Q: What surface does this nanobody cover on its target, the U3 small nucleolar ribonucleoprotein protein IMP3 from Mesangiospermae?

Target: MLTERDDYKKYSSICRTVQKLVNVLKQLDPRDPYRIEMTDNLLEKLYNMGVISTKRSLAKCERLSVSSFCRRRLACVLMYLKFAEHLKEAVTYIQQGHIRVGPDTITDPAFLVTRNMEDFVTWVDSSKIKRKLDTYNEKLDDYDAMN

Starting nanobody: QVQLQESGGGLVQAGGSLRLSCAASGNTSSIIDMGWYRQAPGKERELVASITARVDIDYADSVKGRFTISRDNAKNTVYLQMNSLKPEDTAVYYCAAETLDLVLEAARGDGPYDYWGQGTQVTVSS

Computed backbone of the complex, before any changes:
Amino acid sequence: MLTERDDYKKYSSICRTVQKLVNVLKQLDPRDPYRIEMTDNLLEKLYNMGVISTKRSLAKCERLSVSSFCRRRLACVLMYLKFAEHLKEAVTYIQQGHIRVGPDTITDPAFLVTRNMEDFVTWVDSSKIKRKLDTYNEKLDDYDAMN
Amino acid sequence: QVQLQESGGGLVQAGGSLRLSCAASGNTSSIIDMGWYRQAPGKERELVASITARVDIDYADSVKGRFTISRDNAKNTVYLQMNSLKPEDTAVYYCAAETLDLVLEAARGDGPYDYWGQGTQVTVSS
Repeated sequence: MLTERDDYKKYSSICRTVQKLVNVLKQLDPRDPYRIEMTDNLLEKLYNMGVISTKRSLAKCERLSVSSFCRRRLACVLMYLKFAEHLKEAVTYIQQGHIRVGPDTITDPAFLVTRNMEDFVTWVDSSKIKRKLDTYNEKLDDYDAMN
Repeated sequence: QVQLQESGGGLVQAGGSLRLSCAASGNTSSIIDMGWYRQAPGKERELVASITARVDIDYADSVKGRFTISRDNAKNTVYLQMNSLKPEDTAVYYCAAETLDLVLEAARGDGPYDYWGQGTQVTVSS
């Protein structure tokens, strides 16, 4: 079975579990230590994953969707960061080993990029694609340096 | 880390009752559900009863009306009251717990991993 098809089922299952948890937490006494601790834990973890935009309330957790997780896949992050113009291009770059996240080369297009990792997505220095881009950018930078 | 310790298994006559206990220790505030599974010889492990977020209870059809899961939040302990026991209830009963971290790890892997106890034998004689 292809992992990409199974990923939809995984993300959907996680969303259902989170939605169920949120519904139960809202029914507990607001002063219940479990409610307080689990709410903080849920918000912190989902926010750090980048699947919710704020840690202020459970409302965003209720609306968690499969697309929230799909946007965090490395292939989609490459599109957002403009490393690639098309999804197939992004997938190809990743599978060919041209992309690193921090110190690690990542070859899985489905790798989930956390909020903190996003700033450390870059080309592998030995990549032929990076060298072509650097050559083009050097020509542009020469014009900028002349003023 | 969560550790689970089962107790209360044993031999009982058909129609009898047993009460299983599962005590959780470690990072118990991260637990989102706890439950009981069973595995008879030559069969796959199956869900018996679970409790999610301390309140949402689910039972296998084969045990509805006979088994009751409950929770003592102060002791982080889950109980399974098994009444009207039948020989087909004979199995090793396992306690399992799922934490928020394990649920979210499933986004990267083949599925969530649970914490499991060592199991307790329940034998129902005819």

A: A mostly helical face, where hydrophobic target residues such as I14, L21, V24 and M49 lie among lysines K10, K20 and K45. All structures and binding effects here are computed from a model's assessment of the interface, not measured. Numbering runs sequentially along each chain.

Q: The first mutant changes the nanobody with R54Y and D56S in CDR2 and D101A in CDR3. The old residues form salt bridges with target D32, K20 and K45, respectively. What happens?

A: It is predicted to bind worse than the parent, meaning the best design so far. Y54 touches target L28 and hydrogen-bonds to D32, S56 grazes V24, and A101 has no lasting partner. Losing the bridges may be the cost, although nanobody D33 now pairs with target K20.

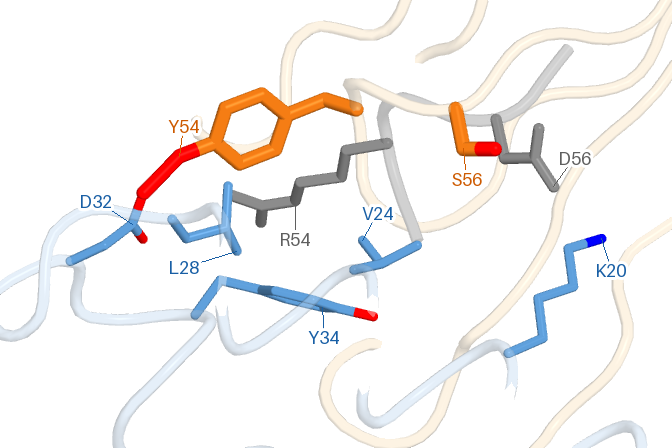
R54Y and D56S near target K20, L28 and D32, with old side chains gray, new ones orange and target residues blue. Here and below, any dashes link polar atoms that lie close in one sampled model; the description keeps to bonds found in a majority of the models.

Q: What about V55F, D56E and A106E? The parent's residues rest against target V24, K20 and I14, in that order.

A: This mutant is far less likely to bind, by the model. It has no reliable placement. Each side chain grows, so crowding is plausible, but no single replacement can be blamed.

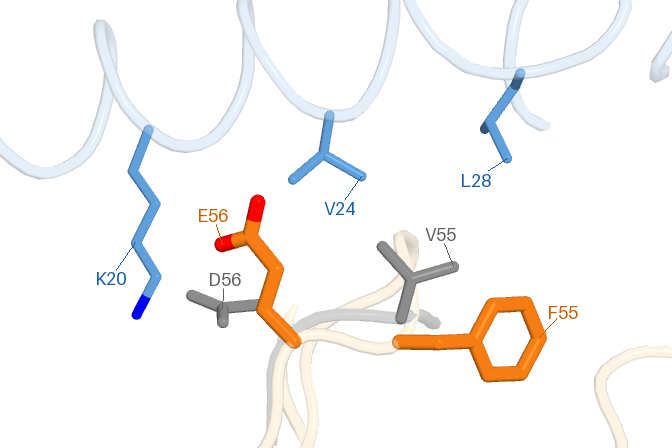
V55F and D56E overlaid on the parent's pose, near target K20, V24 and L28.

Q: And R54Y with V103S and A106E? In CDR3, V103 covers target I14 and T17.

A: Predicted binding is much worse, and the pose is uncertain. Two polar replacements may suit hydrophobic target I14 poorly, though neither is tested alone.

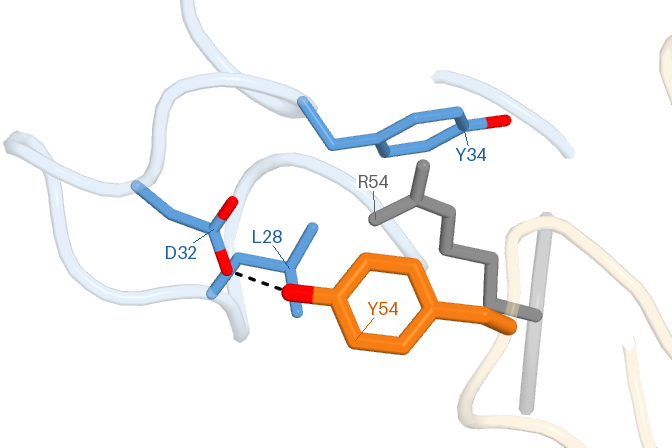
R54Y beside target L28, D32 and Y34.

Q: In CDR3, L104 lies against target K45, L46 and M49. What does L104V do alone?

A: It makes binding far less likely, by the model. Valine holds no stable contact, and the nanobody also loses its hydrogen bond to target Y34 and its salt bridge to K20. Leucine's extra reach probably anchors the wider interface.

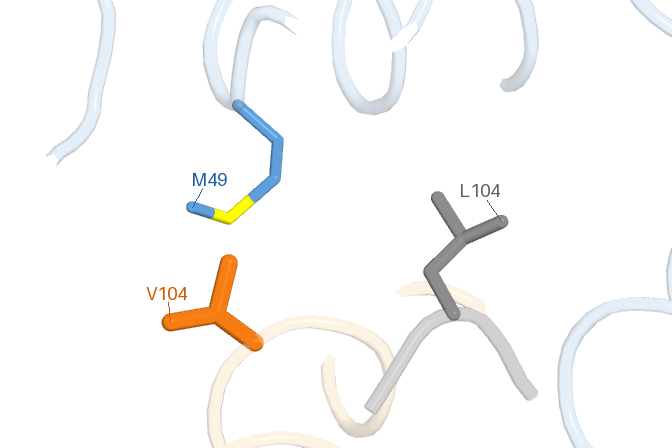
L104V near target M49, with the parent overlaid on the mutant's pose.

Q: How do L100Y and A107F fare? In CDR3, L100 meets target M38, N41, L42 and K45, while A107 meets Y11 and F69.

A: The pair is predicted to bind far worse. No trustworthy pose emerges, perhaps because one or both rings are too bulky for these sites.

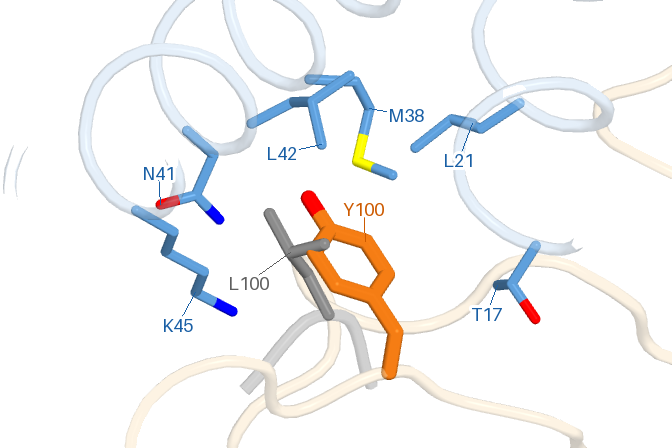
L100Y among target M38, N41, L42 and K45.

Q: Take A53T, R108I and D110Y. In CDR2, A53 touches target V24; in CDR3, R108 skims target L112 and T114, and D110 skims K10.

A: The model rates binding as less likely. I108 settles against target L112, but T53 makes only glancing contact and Y110 none that lasts. Nanobody T52 and V103 lose packing against target K20 and I14, which may outweigh the gain.

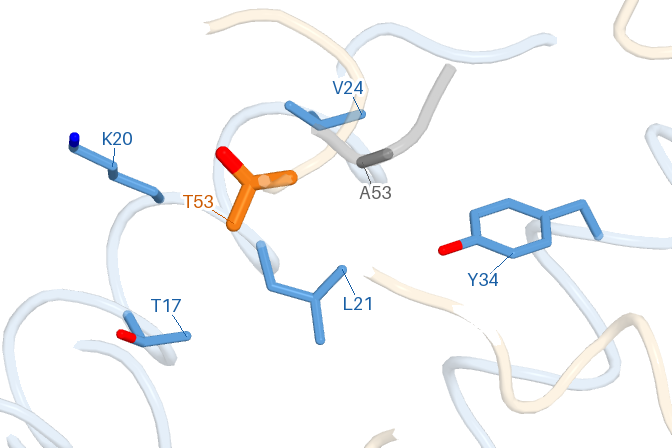
A53T near target K20, V24 and Y34.

Q: What of A106L and R108Y, changing the alanine on target I14 and the arginine near target L112?

A: This mutant is predicted to bind better and becomes the parent. L106 spans target K10 and I14, while Y108 lies on M49 and L112. Fuller coverage of hydrophobic surface probably helps, though the credit cannot be divided.

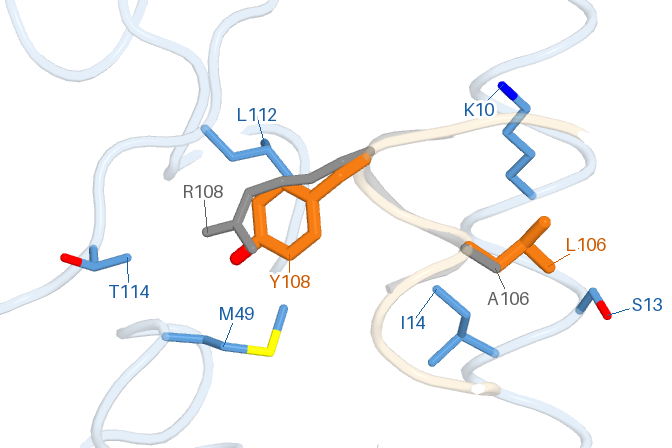
A106L and R108Y with target K10, I14, M49 and L112.

Q: Now I32A and R54K. In CDR1, I32 touches target L21, while R54 contacts target D32 and Y34.

A: Binding becomes much less likely, by the model, which cannot settle on a pose. Alanine may leave a gap over target L21, but the lysine could also contribute.

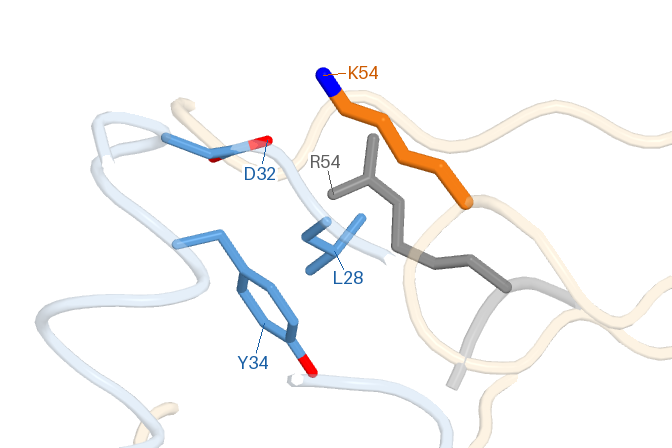
R54K near target L28, D32 and Y34.

Q: And T52K with D101T? In CDR2, T52 hydrogen-bonds to target K20, while D101 pairs with target K45.

A: The prediction is far worse binding, with no dependable pose. A new lysine beside target K20 may be repelled, and threonine cannot form the salt bridge.

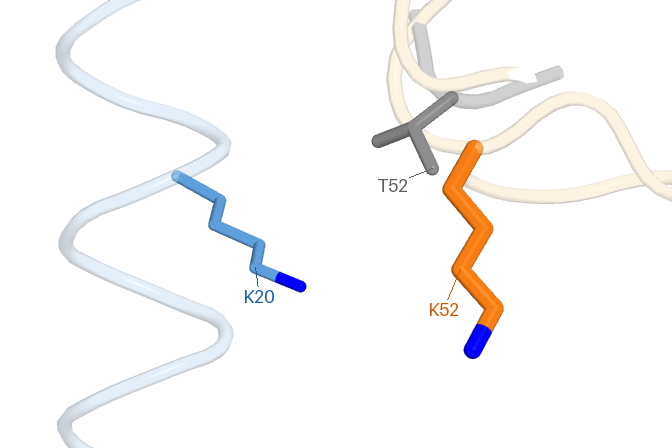
T52K beside target K20.

Q: What if that same threonine changes alone, as T52F?

A: The mutant is more likely to bind, by the model, and is carried forward. F52 spreads across target T17, K20 and L21, and nanobody I32 gains target M38. The ring's packing apparently outweighs losing both the hydrogen bond and the bridge from R54 to target D32.

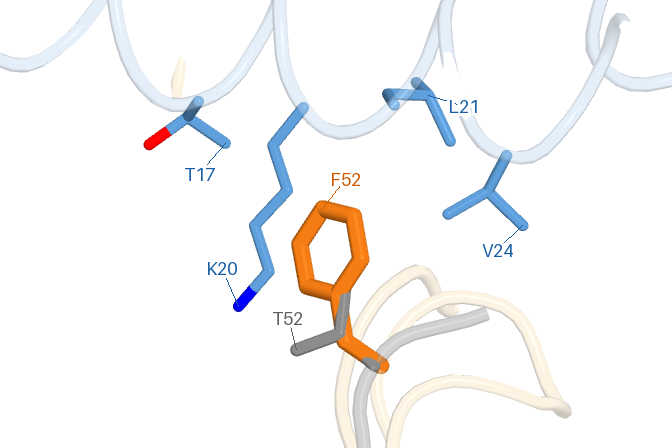
T52F with target T17, K20, L21 and V24.

Q: Consider G109N, Y113L and D114Y in CDR3. The backbone of G109 hydrogen-bonds to target K10; the other two have no regular partner.

A: Together they are predicted to bind better, so all three join the parent. N109 only brushes target K10, and L113 and Y114 still lack stable contacts. The contacts do not explain this gain.

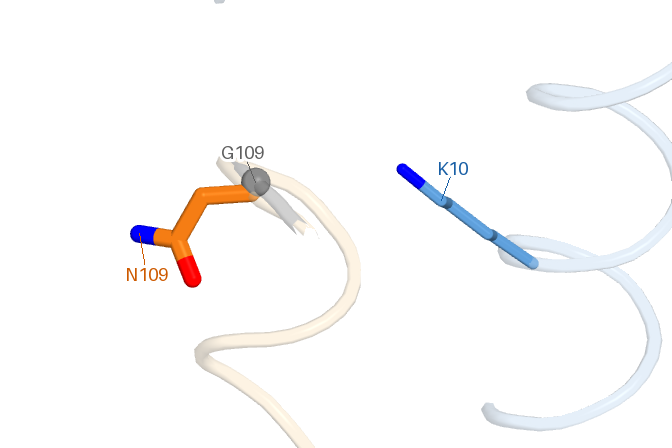
G109N near target K10.

Q: What does D101N do to the pairing with target K45?

A: Predicted binding is about the same, and the parent keeps D101. Asparagine still lies against target K45 and hydrogen-bonds to it, suggesting that a neutral polar partner can stand in for the charge.

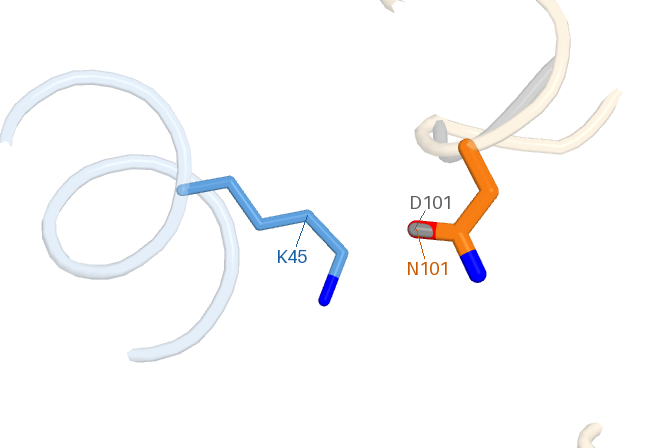
D101N beside target K45.

Q: How about F52M, D56I and Y108D? F52 covers target T17, K20, L21 and V24, D56 pairs with K20, and Y108 touches M49 and L112.

A: This combination is predicted to bind worse. M52 reaches only target K20 and L21, I56 trades the salt bridge for V24, and D108 loses M49. Reduced aromatic coverage and the missing charge pair could each matter.

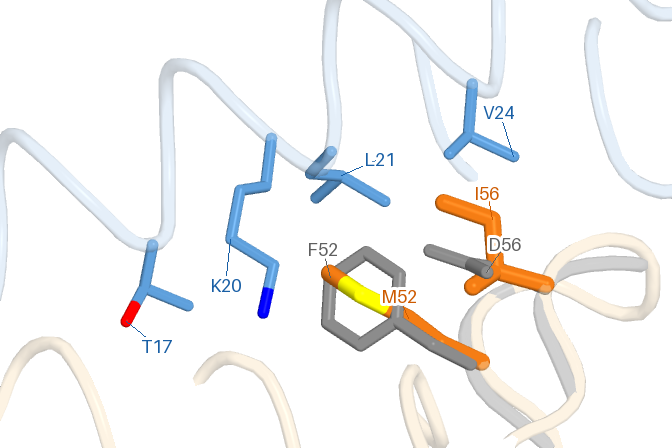
F52M and D56I near target T17, K20, L21 and V24.

Q: And I31K with L106Q? In CDR1, I31 hydrogen-bonds through its backbone to target Y34, while L106 contacts target K10 and I14.

A: The model sees little change in binding, so the parent stays. K31 keeps the backbone bond, which presumably depends little on the side chain. Q106 still rests on target I14, so leucine seems optional there.

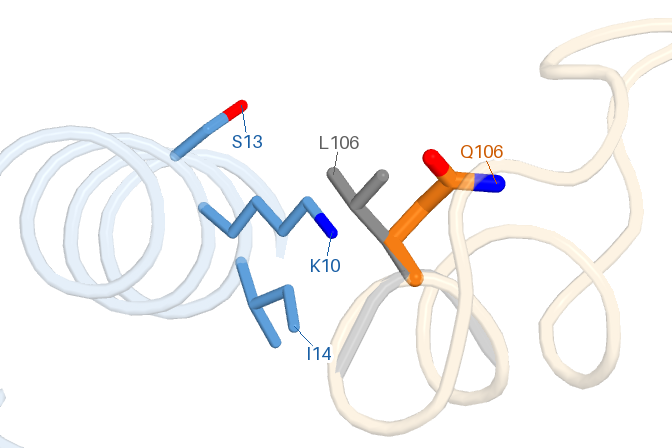
L106Q near target K10, S13 and I14.

Q: What follows from V103A, A107V and Y108I? V103 sits on target I14 and T17, A107 on F69, and Y108 on M49 and L112.

A: Binding is less likely, by the model. V107 adds target Y11, I14 and L112, but A103 and I108 hardly reach the target, and nanobody L104 loses target L46. The added packing seems not to repay those losses.

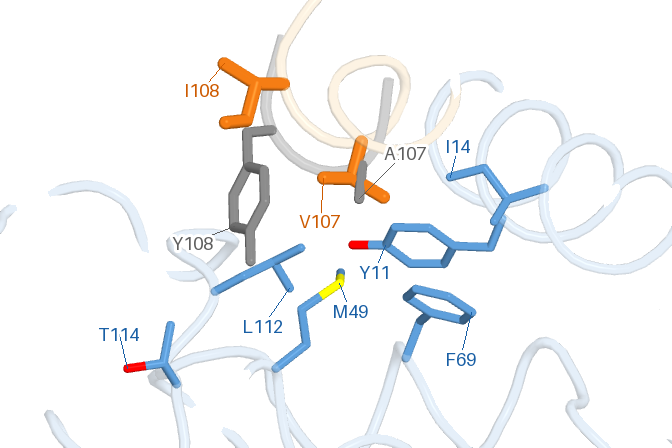
A107V and Y108I among target Y11, I14, M49, F69 and L112.

Q: And R54P with Y108G? R54 now leans on target Y34, and Y108 still covers target M49 and L112.

A: Worse binding is predicted. P54 touches target L28 and Y34, and nanobody A53 and A107 gain contacts, but G108 only grazes target L112. Removing the ring is a plausible cause, though proline may also strain CDR2.

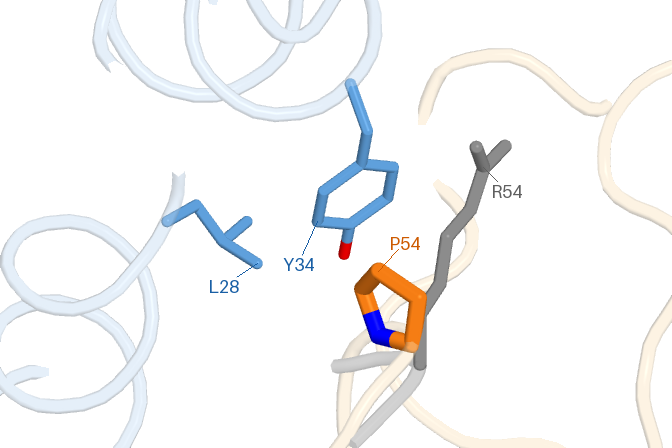
R54P beside target L28 and Y34.

Q: Which design is best overall?

A: The parent carrying T52F, A106L, R108Y, G109N, Y113L and D114Y. It is predicted to bind far better than the starting nanobody, with a confidently modelled interface.

Its sequence: QVQLQESGGGLVQAGGSLRLSCAASGNTSSIIDMGWYRQAPGKERELVASIFARVDIDYADSVKGRFTISRDNAKNTVYLQMNSLKPEDTAVYYCAAETLDLVLELAYNDGPLYYWGQGTQVTVSS

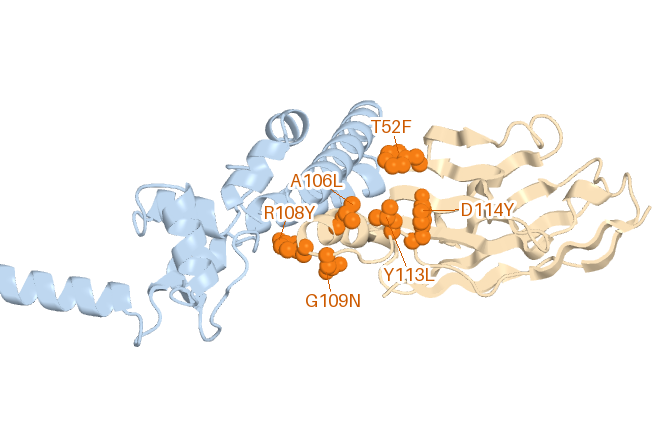
The whole final complex, with the target pale blue, the nanobody pale orange and side chains that differ from the start as orange spheres.

Q: So what does this target want from a binder?

A: The predictions favor fitted hydrophobic packing. The clearest cases, each isolated by a single replacement, are phenylalanine at nanobody position 52, over target T17 to V24, and leucine at 104, reaching target L46 and M49. Combined replacements give less direct support to tyrosine at 108 and to keeping nanobody I32, L100 and V103.

Around that core, they favor polar partners for the target's lysines: aspartate at 56 for target K20, and aspartate or asparagine at 101 for target K45. Nanobody D110 also pairs with target K10 in the best design. Position 106 accepts leucine or glutamine, and 31 tolerates lysine.

They disfavor shortening 104 to valine. With blame less certain, they also argue against lysine at 52, glutamate at 106, small residues at 32 or 103, and aromatic rings at 100 and 107 together.